# Shaping a minibinder against a YbhB/YbcL family protein

A tryptophan on a β-strand stands out in a binding site built mostly from loops. It belongs to our target, a YbhB/YbcL family Raf kinase inhibitor-like protein, and shares the site with prolines, tyrosines and backbone groups available for hydrogen bonding.

Target sequence: MAPDEQRDASDEFALRSPAFDDGTEIPRQYGYTKQNRSPPLEISGVPADAASLALVMDDPDAMKPAGKVWDHWVVWNIDPDTTDIADGDVPAGAVEGTNSYGSRGYGGPNPPDGEHTYRFALYALDTELDLEPGATKAHLERFIDGHVVAETRLTGTYAP

Starting minibinder, 63 residues: MSEEERRRFVEEARRVMQQLNQLLDELLEAAAGIMSKEERQEARQRFNERLTEFMSSLGVYPY

The binder meets the target with two helices and a C-terminal loop. Helix 1 runs past that tryptophan, Trp70, and along target residues Ser100 to Ser103. Helix 2 faces target Tyr32 to Lys34, while the tail lies against target Trp70, Asn110 and Pro112.

Every structure and binding outcome here is computed, with nothing measured. Each variant is compared with the template, meaning the best design so far, and substitutions always refer to the binder.

## 1. R14W

The predicted binding call for R14W is a large loss. In the template, Arg14 on helix 1 rests against target Ala66 and Trp70 and hydrogen-bonds to the Ala66 backbone. Tryptophan replaces a flexible, charged side chain with a rigid ring system, which may fit poorly in this setting. The variant cannot be placed reliably on the target, so that explanation is tentative, and the template keeps Arg14.

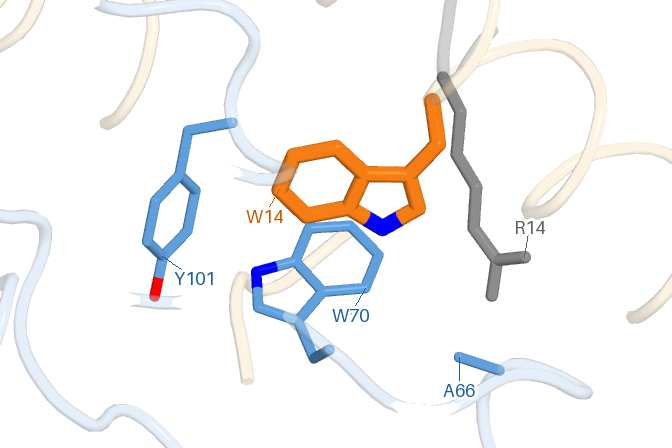
R14W beside target Ala66, Trp70 and Tyr101, with the old side chain in gray, the new one in orange and target residues in blue. The close-ups each come from a single predicted structure, whose polar contacts are dashed; the description keeps to bonds found in a majority of the models.

## 2. R14G

The computed effect of R14G on binding is strongly unfavorable. Glycine has no side chain to take over arginine's contacts with target Ala66 and Trp70, and it tends to destabilize helices. Either cost could explain why no convincing complex emerges.

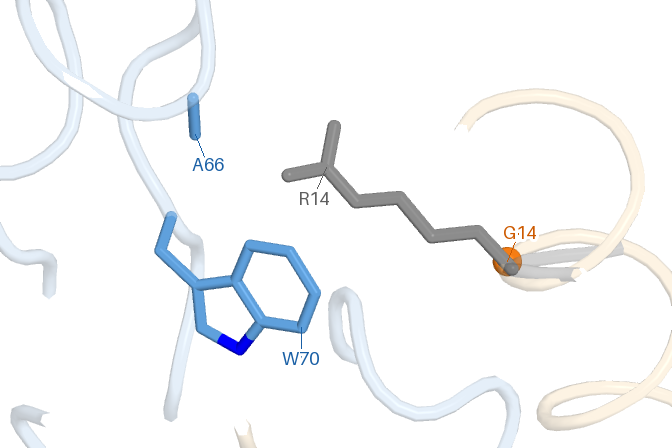
R14G near target Ala66 and Trp70, with the variant superimposed on the template's pose.

## 3. Y63L

The model suggests that Y63L leaves affinity higher than before. The binder's last residue nestles among target Ala62, Pro65, Ala66, Trp70 and Pro112. Leucine keeps these neighbors, adds target Pro111 and preserves the backbone-to-backbone hydrogen bond with target Asn110. Its backbone also bonds to target Tyr101 in place of Tyr118, and the backbone of binder Pro62 gains a bond to Asn110.

A compact aliphatic side chain plausibly settles into this nonpolar patch more easily than a long phenol does. Leu63 is carried forward.

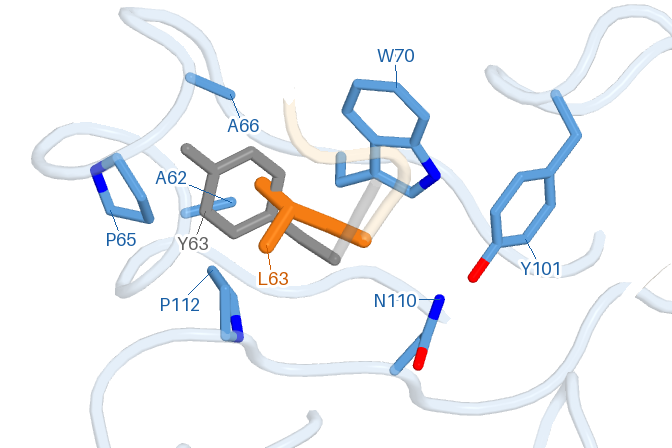
Y63L among target Ala62, Pro65, Ala66, Trp70, Tyr101, Asn110 and Pro112.

## 4. E49K

The prediction flags E49K as probably much looser than the template. Glu49 on helix 2 leans against target Thr33, and lysine reverses its charge. Repulsion from target Lys34 is one possible cause, although there is no dependable bound structure in which to check it. Glu49 stays.

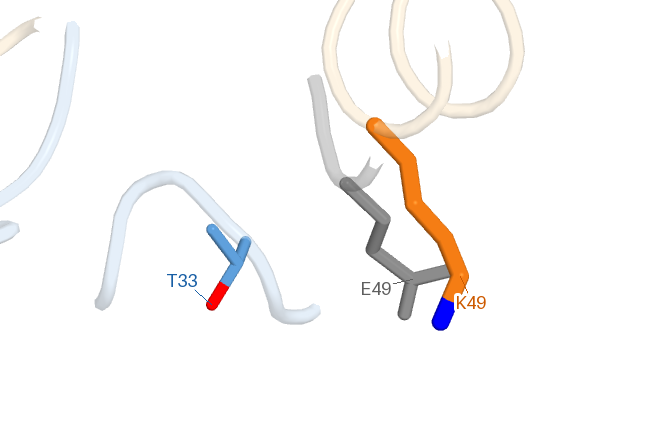
E49K next to target Thr33.

## 5. Q41K

By the model's reckoning, the Q41K variant is a far weaker binder than the template. Gln41 on helix 2 only grazes target Arg37, yet with lysine there the binder finds no clear placement. So light a contact hardly explains the loss, though a new positive charge near an arginine may contribute.

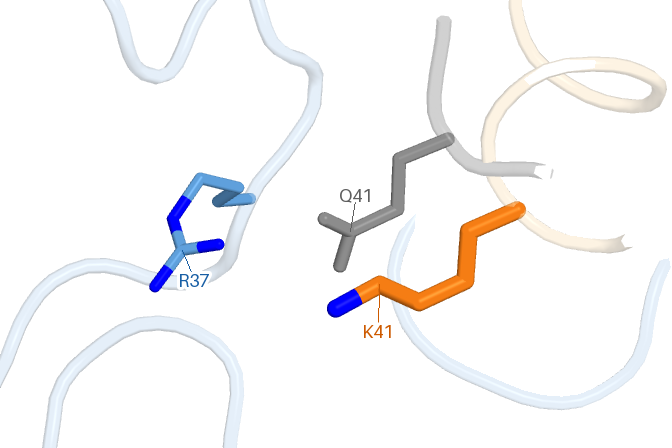
Q41K next to target Arg37.

## 6. Q45E

The predicted binding call for Q45E is essentially no change. Gln45 on helix 2 lies against target Lys34, and the similarly shaped glutamate does the same. An acid beside a lysine might be expected to form a salt bridge, but none appears. The template retains Gln45.

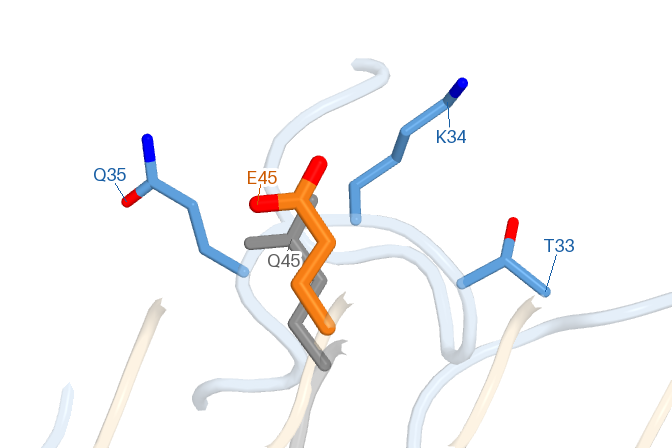
Q45E alongside target Thr33, Lys34 and Gln35.

## 7. E49D

The modelled effect of E49D on binding is strongly unfavorable. Aspartate keeps the negative charge but is one methylene shorter, and the variant has no reliable docked arrangement. Charge alone therefore seems insufficient at binder position 49, where glutamate's reach toward target Thr33 may also matter.

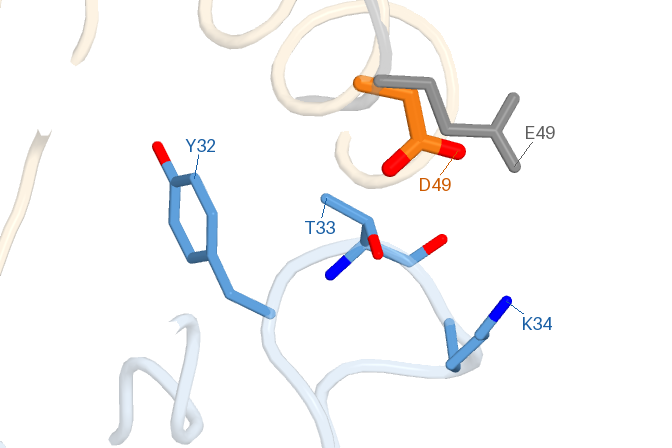
E49D near target Tyr32, Thr33 and Lys34, with the variant overlaid on the template's pose.

## 8. E49N

The model suggests that E49N leaves affinity lower than before. Where glutamate rests on target Thr33, the shorter, neutral asparagine only brushes Tyr32 and Thr33.

The effects spread across both helices. Binder Gln45 leaves target Lys34 and hydrogen-bonds to Asn36 and the Tyr32 backbone. Binder Asp25 trades target Ser103 for the Arg104 backbone, and binder Gln22 loses its bond to target Gly102. New hydrogen bonds evidently need not mean a better interface, and the template stands.

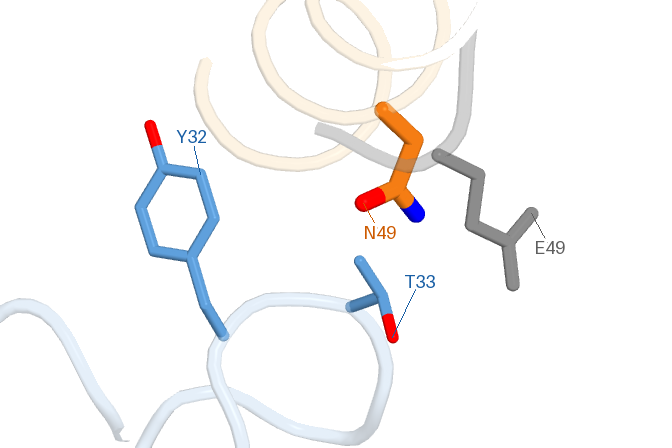
E49N beside target Tyr32 and Thr33.

## 9. Q45F+E49K

Q45F+E49K is flagged in the prediction as probably much looser than the template. Binder Phe45 keeps the contact with target Lys34 and extends to Gln35, but binder Lys49 finds no lasting partner. Hydrogen bonds disappear between binder Gln22 and target Gly102, binder Asp25 and target Ser103, and binder Asn48 and the target Tyr32 backbone.

E49K is very damaging alone and could account for this result, so we learn little about phenylalanine itself. Neither substitution is kept.

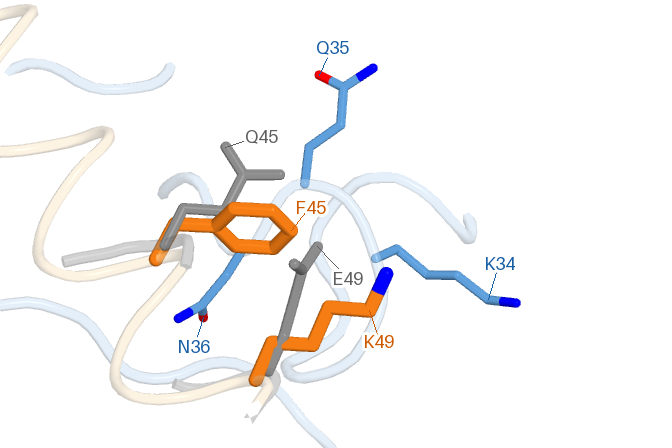
Q45F+E49K near target Lys34, Gln35 and Asn36, with the old binder superimposed on the new pose.

## 10. Q22N

By the model's reckoning, Q22N makes a far weaker binder than the template. Gln22 on helix 1 hydrogen-bonds to the backbone of target Gly102. Asparagine offers the same amide on a shorter stalk and may fall short of that partner, though the variant's position on the target is too uncertain to confirm this.

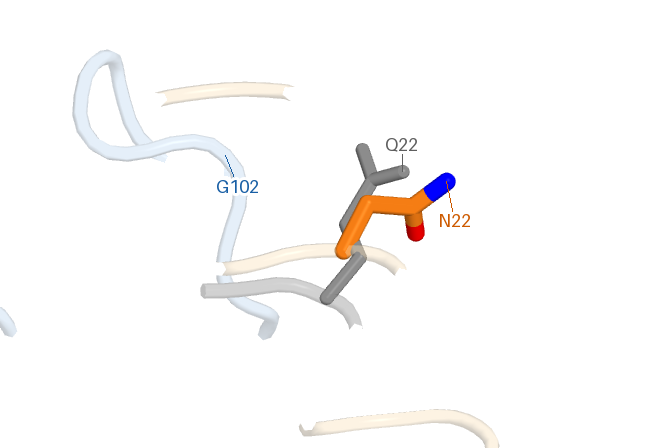
Q22N next to target Gly102.

## 11. S56Y

The predicted binding call for S56Y is a gain. Ser56 on helix 2 has no consistent contact with the target. Tyrosine reaches far enough to hydrogen-bond to the backbone of target Asn110 and lie against Pro112. Aromatic rings pair well with proline, so the benefit likely comes from putting an idle position to work. Tyr56 joins Leu63 in the template.

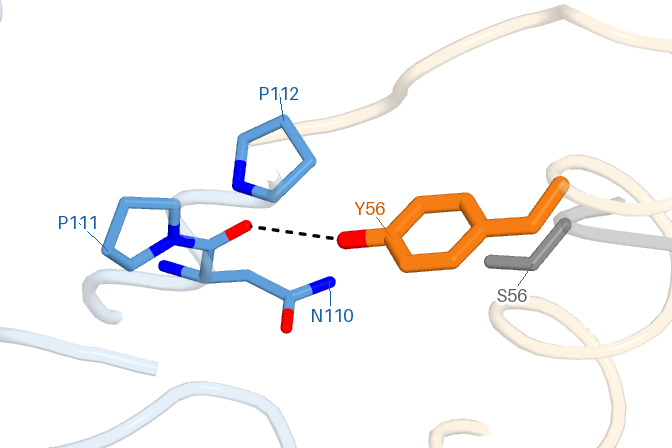
S56Y beside target Asn110, Pro111 and Pro112.

## 12. P62I

The computed effect of P62I on binding is favorable. In the current template, Pro62 in the tail touches target Trp70 and Tyr101. Isoleucine keeps Trp70, gives up Tyr101 and makes a backbone hydrogen bond to target Asn110, a contact also seen just after Y63L.

Removing the proline ring frees the backbone while retaining a hydrophobic side chain, which may let the tail sit more comfortably. Ile62 is carried forward.

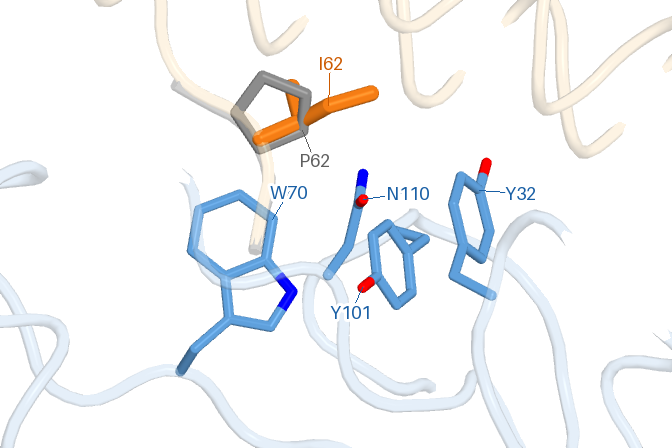
P62I among target Tyr32, Trp70, Tyr101 and Asn110.

## 13. T52S

The model suggests that T52S leaves affinity about where it was. Threonine and serine both carry a hydroxyl, and both hydrogen-bond from helix 2 to target Asn110. Binder Tyr56 loses its contact with target Pro112 at no evident cost. Threonine's methyl group seems dispensable, but with nothing gained, Thr52 stays.

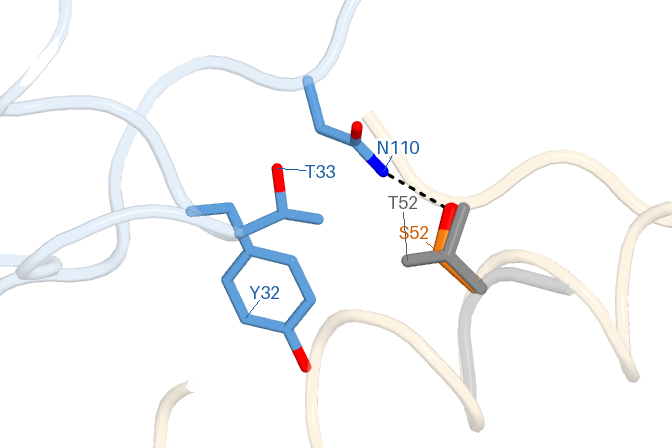
T52S near target Tyr32, Thr33 and Asn110.

## 14. E49T

The prediction flags E49T as probably much looser than the template. Threonine is short, neutral and β-branched, so it may both miss glutamate's contact with target Thr33 and suit the helix less well. No trustworthy complex is available to separate these possibilities.

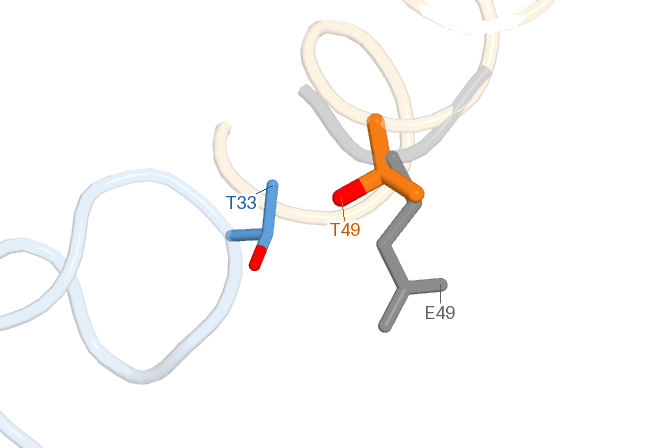
E49T beside target Thr33, with the variant placed on the template's pose.

## 15. N21D

By the model's reckoning, the N21D variant binds far more weakly than the template. Asn21 on helix 1 links separate target loops by hydrogen-bonding to Tyr32 and the Tyr101 backbone. Aspartate has nearly the same shape, but it is charged and its side chain cannot ordinarily donate a hydrogen bond. That may be why the variant lacks a well-defined binding mode. Asn21 remains.

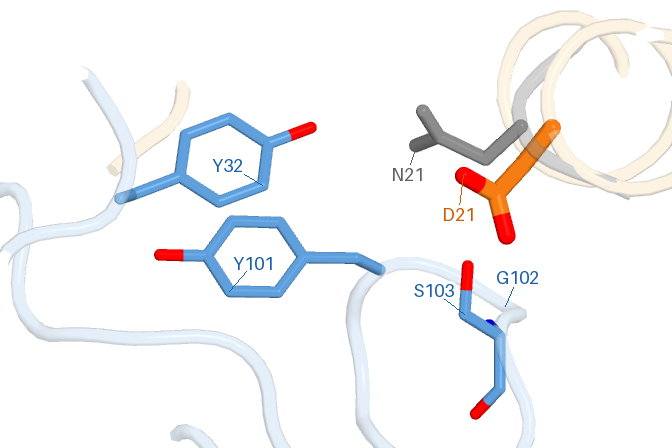
N21D near target Tyr32, Tyr101, Gly102 and Ser103, with the variant overlaid on the template's pose.

## 16. R14W+Q18R

The predicted binding call for R14W+Q18R is a gain. On helix 1, Trp14 gives up arginine's hydrogen bond to the target Ala66 backbone but still lies against Ala66 and Trp70, and now Lys68 too. Binder Arg18 keeps glutamine's contacts with target Tyr101 and Gly102, loses the bond to the Ser100 backbone and sits close to the like-charged Lys68. Binder Leu63 slips away from target Pro111.

These contacts do not readily explain the improvement, though broader aromatic packing may help. R14W alone fares badly in the starting design, and Q18R is never tried alone, so the difference could lie in the pairing or in the changed template. Both are carried forward, and neither can take sole credit.

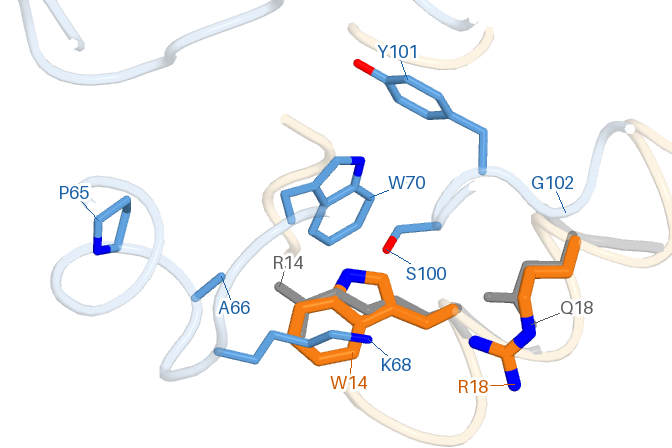
R14W+Q18R among target Pro65, Ala66, Lys68, Trp70, Ser100, Tyr101 and Gly102.

## 17. E49H

The modelled effect of E49H on binding is strongly unfavorable. Histidine only skims target Thr33, where glutamate sits against it. Binder Gln45 also loses the hydrogen bond it makes to the Thr33 backbone in this template, while binder Asn21 gains packing against target Tyr101. A mostly neutral ring appears to be a poor stand-in for a flexible acid, and Glu49 stays.

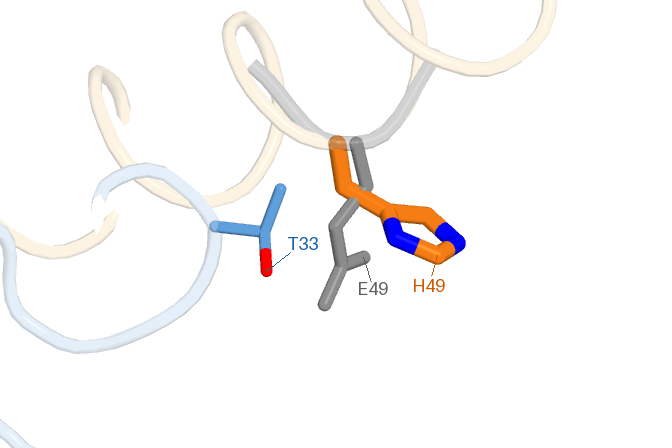
E49H next to target Thr33.

## What this target wants from a binder

The best design is variant 16, which carries R14W+Q18R+S56Y+P62I+Y63L relative to the start. It is predicted to bind far better than the starting design, and its interface is modelled with confidence.

Final sequence: MSEEERRRFVEEAWRVMRQLNQLLDELLEAAAGIMSKEERQEARQRFNERLTEFMYSLGVYIL

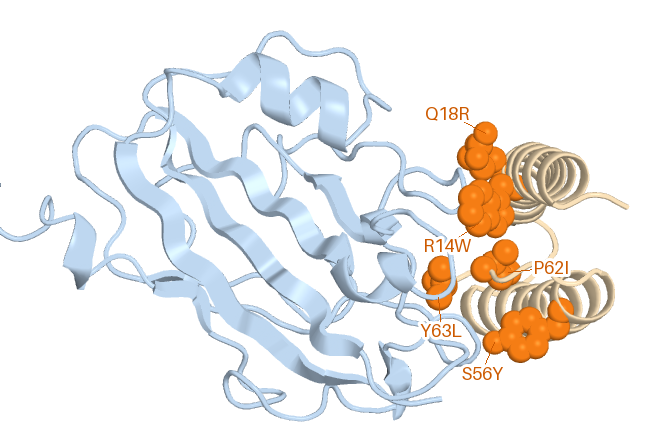
The whole final complex, with the target in pale blue, the binder in pale orange and side chains that differ from the start as orange spheres.

The predictions favor hydrophobic side chains around target Trp70 and the nearby alanines and prolines. Binder Ile62 and Leu63 provide aliphatic packing while their backbones bond to target Asn110, and binder Tyr56 reaches target Pro112. On helix 1, Met17 covers target Trp70 and Tyr101, and binder Trp14 is supported only together with Arg18 in the later template.

Along the polar part of the site, the predictions favor preserving side-chain length and hydrogen-bonding chemistry: an amide at binder Asn21, the full reach of Gln22, and glutamate at position 49, where every replacement tried does worse. Binder position 45 accepts glutamine or glutamate, and position 52 accepts either small hydroxyl residue. Binder Asp25, Asn48 and Tyr61 also contact the target but, like Met17, go untested.

The changes to avoid, on these predictions, are glycine at binder position 14, lysine at 41 or 49, aspartate at 21, and shorter side chains at 22 or 49, however conservative such substitutions may look.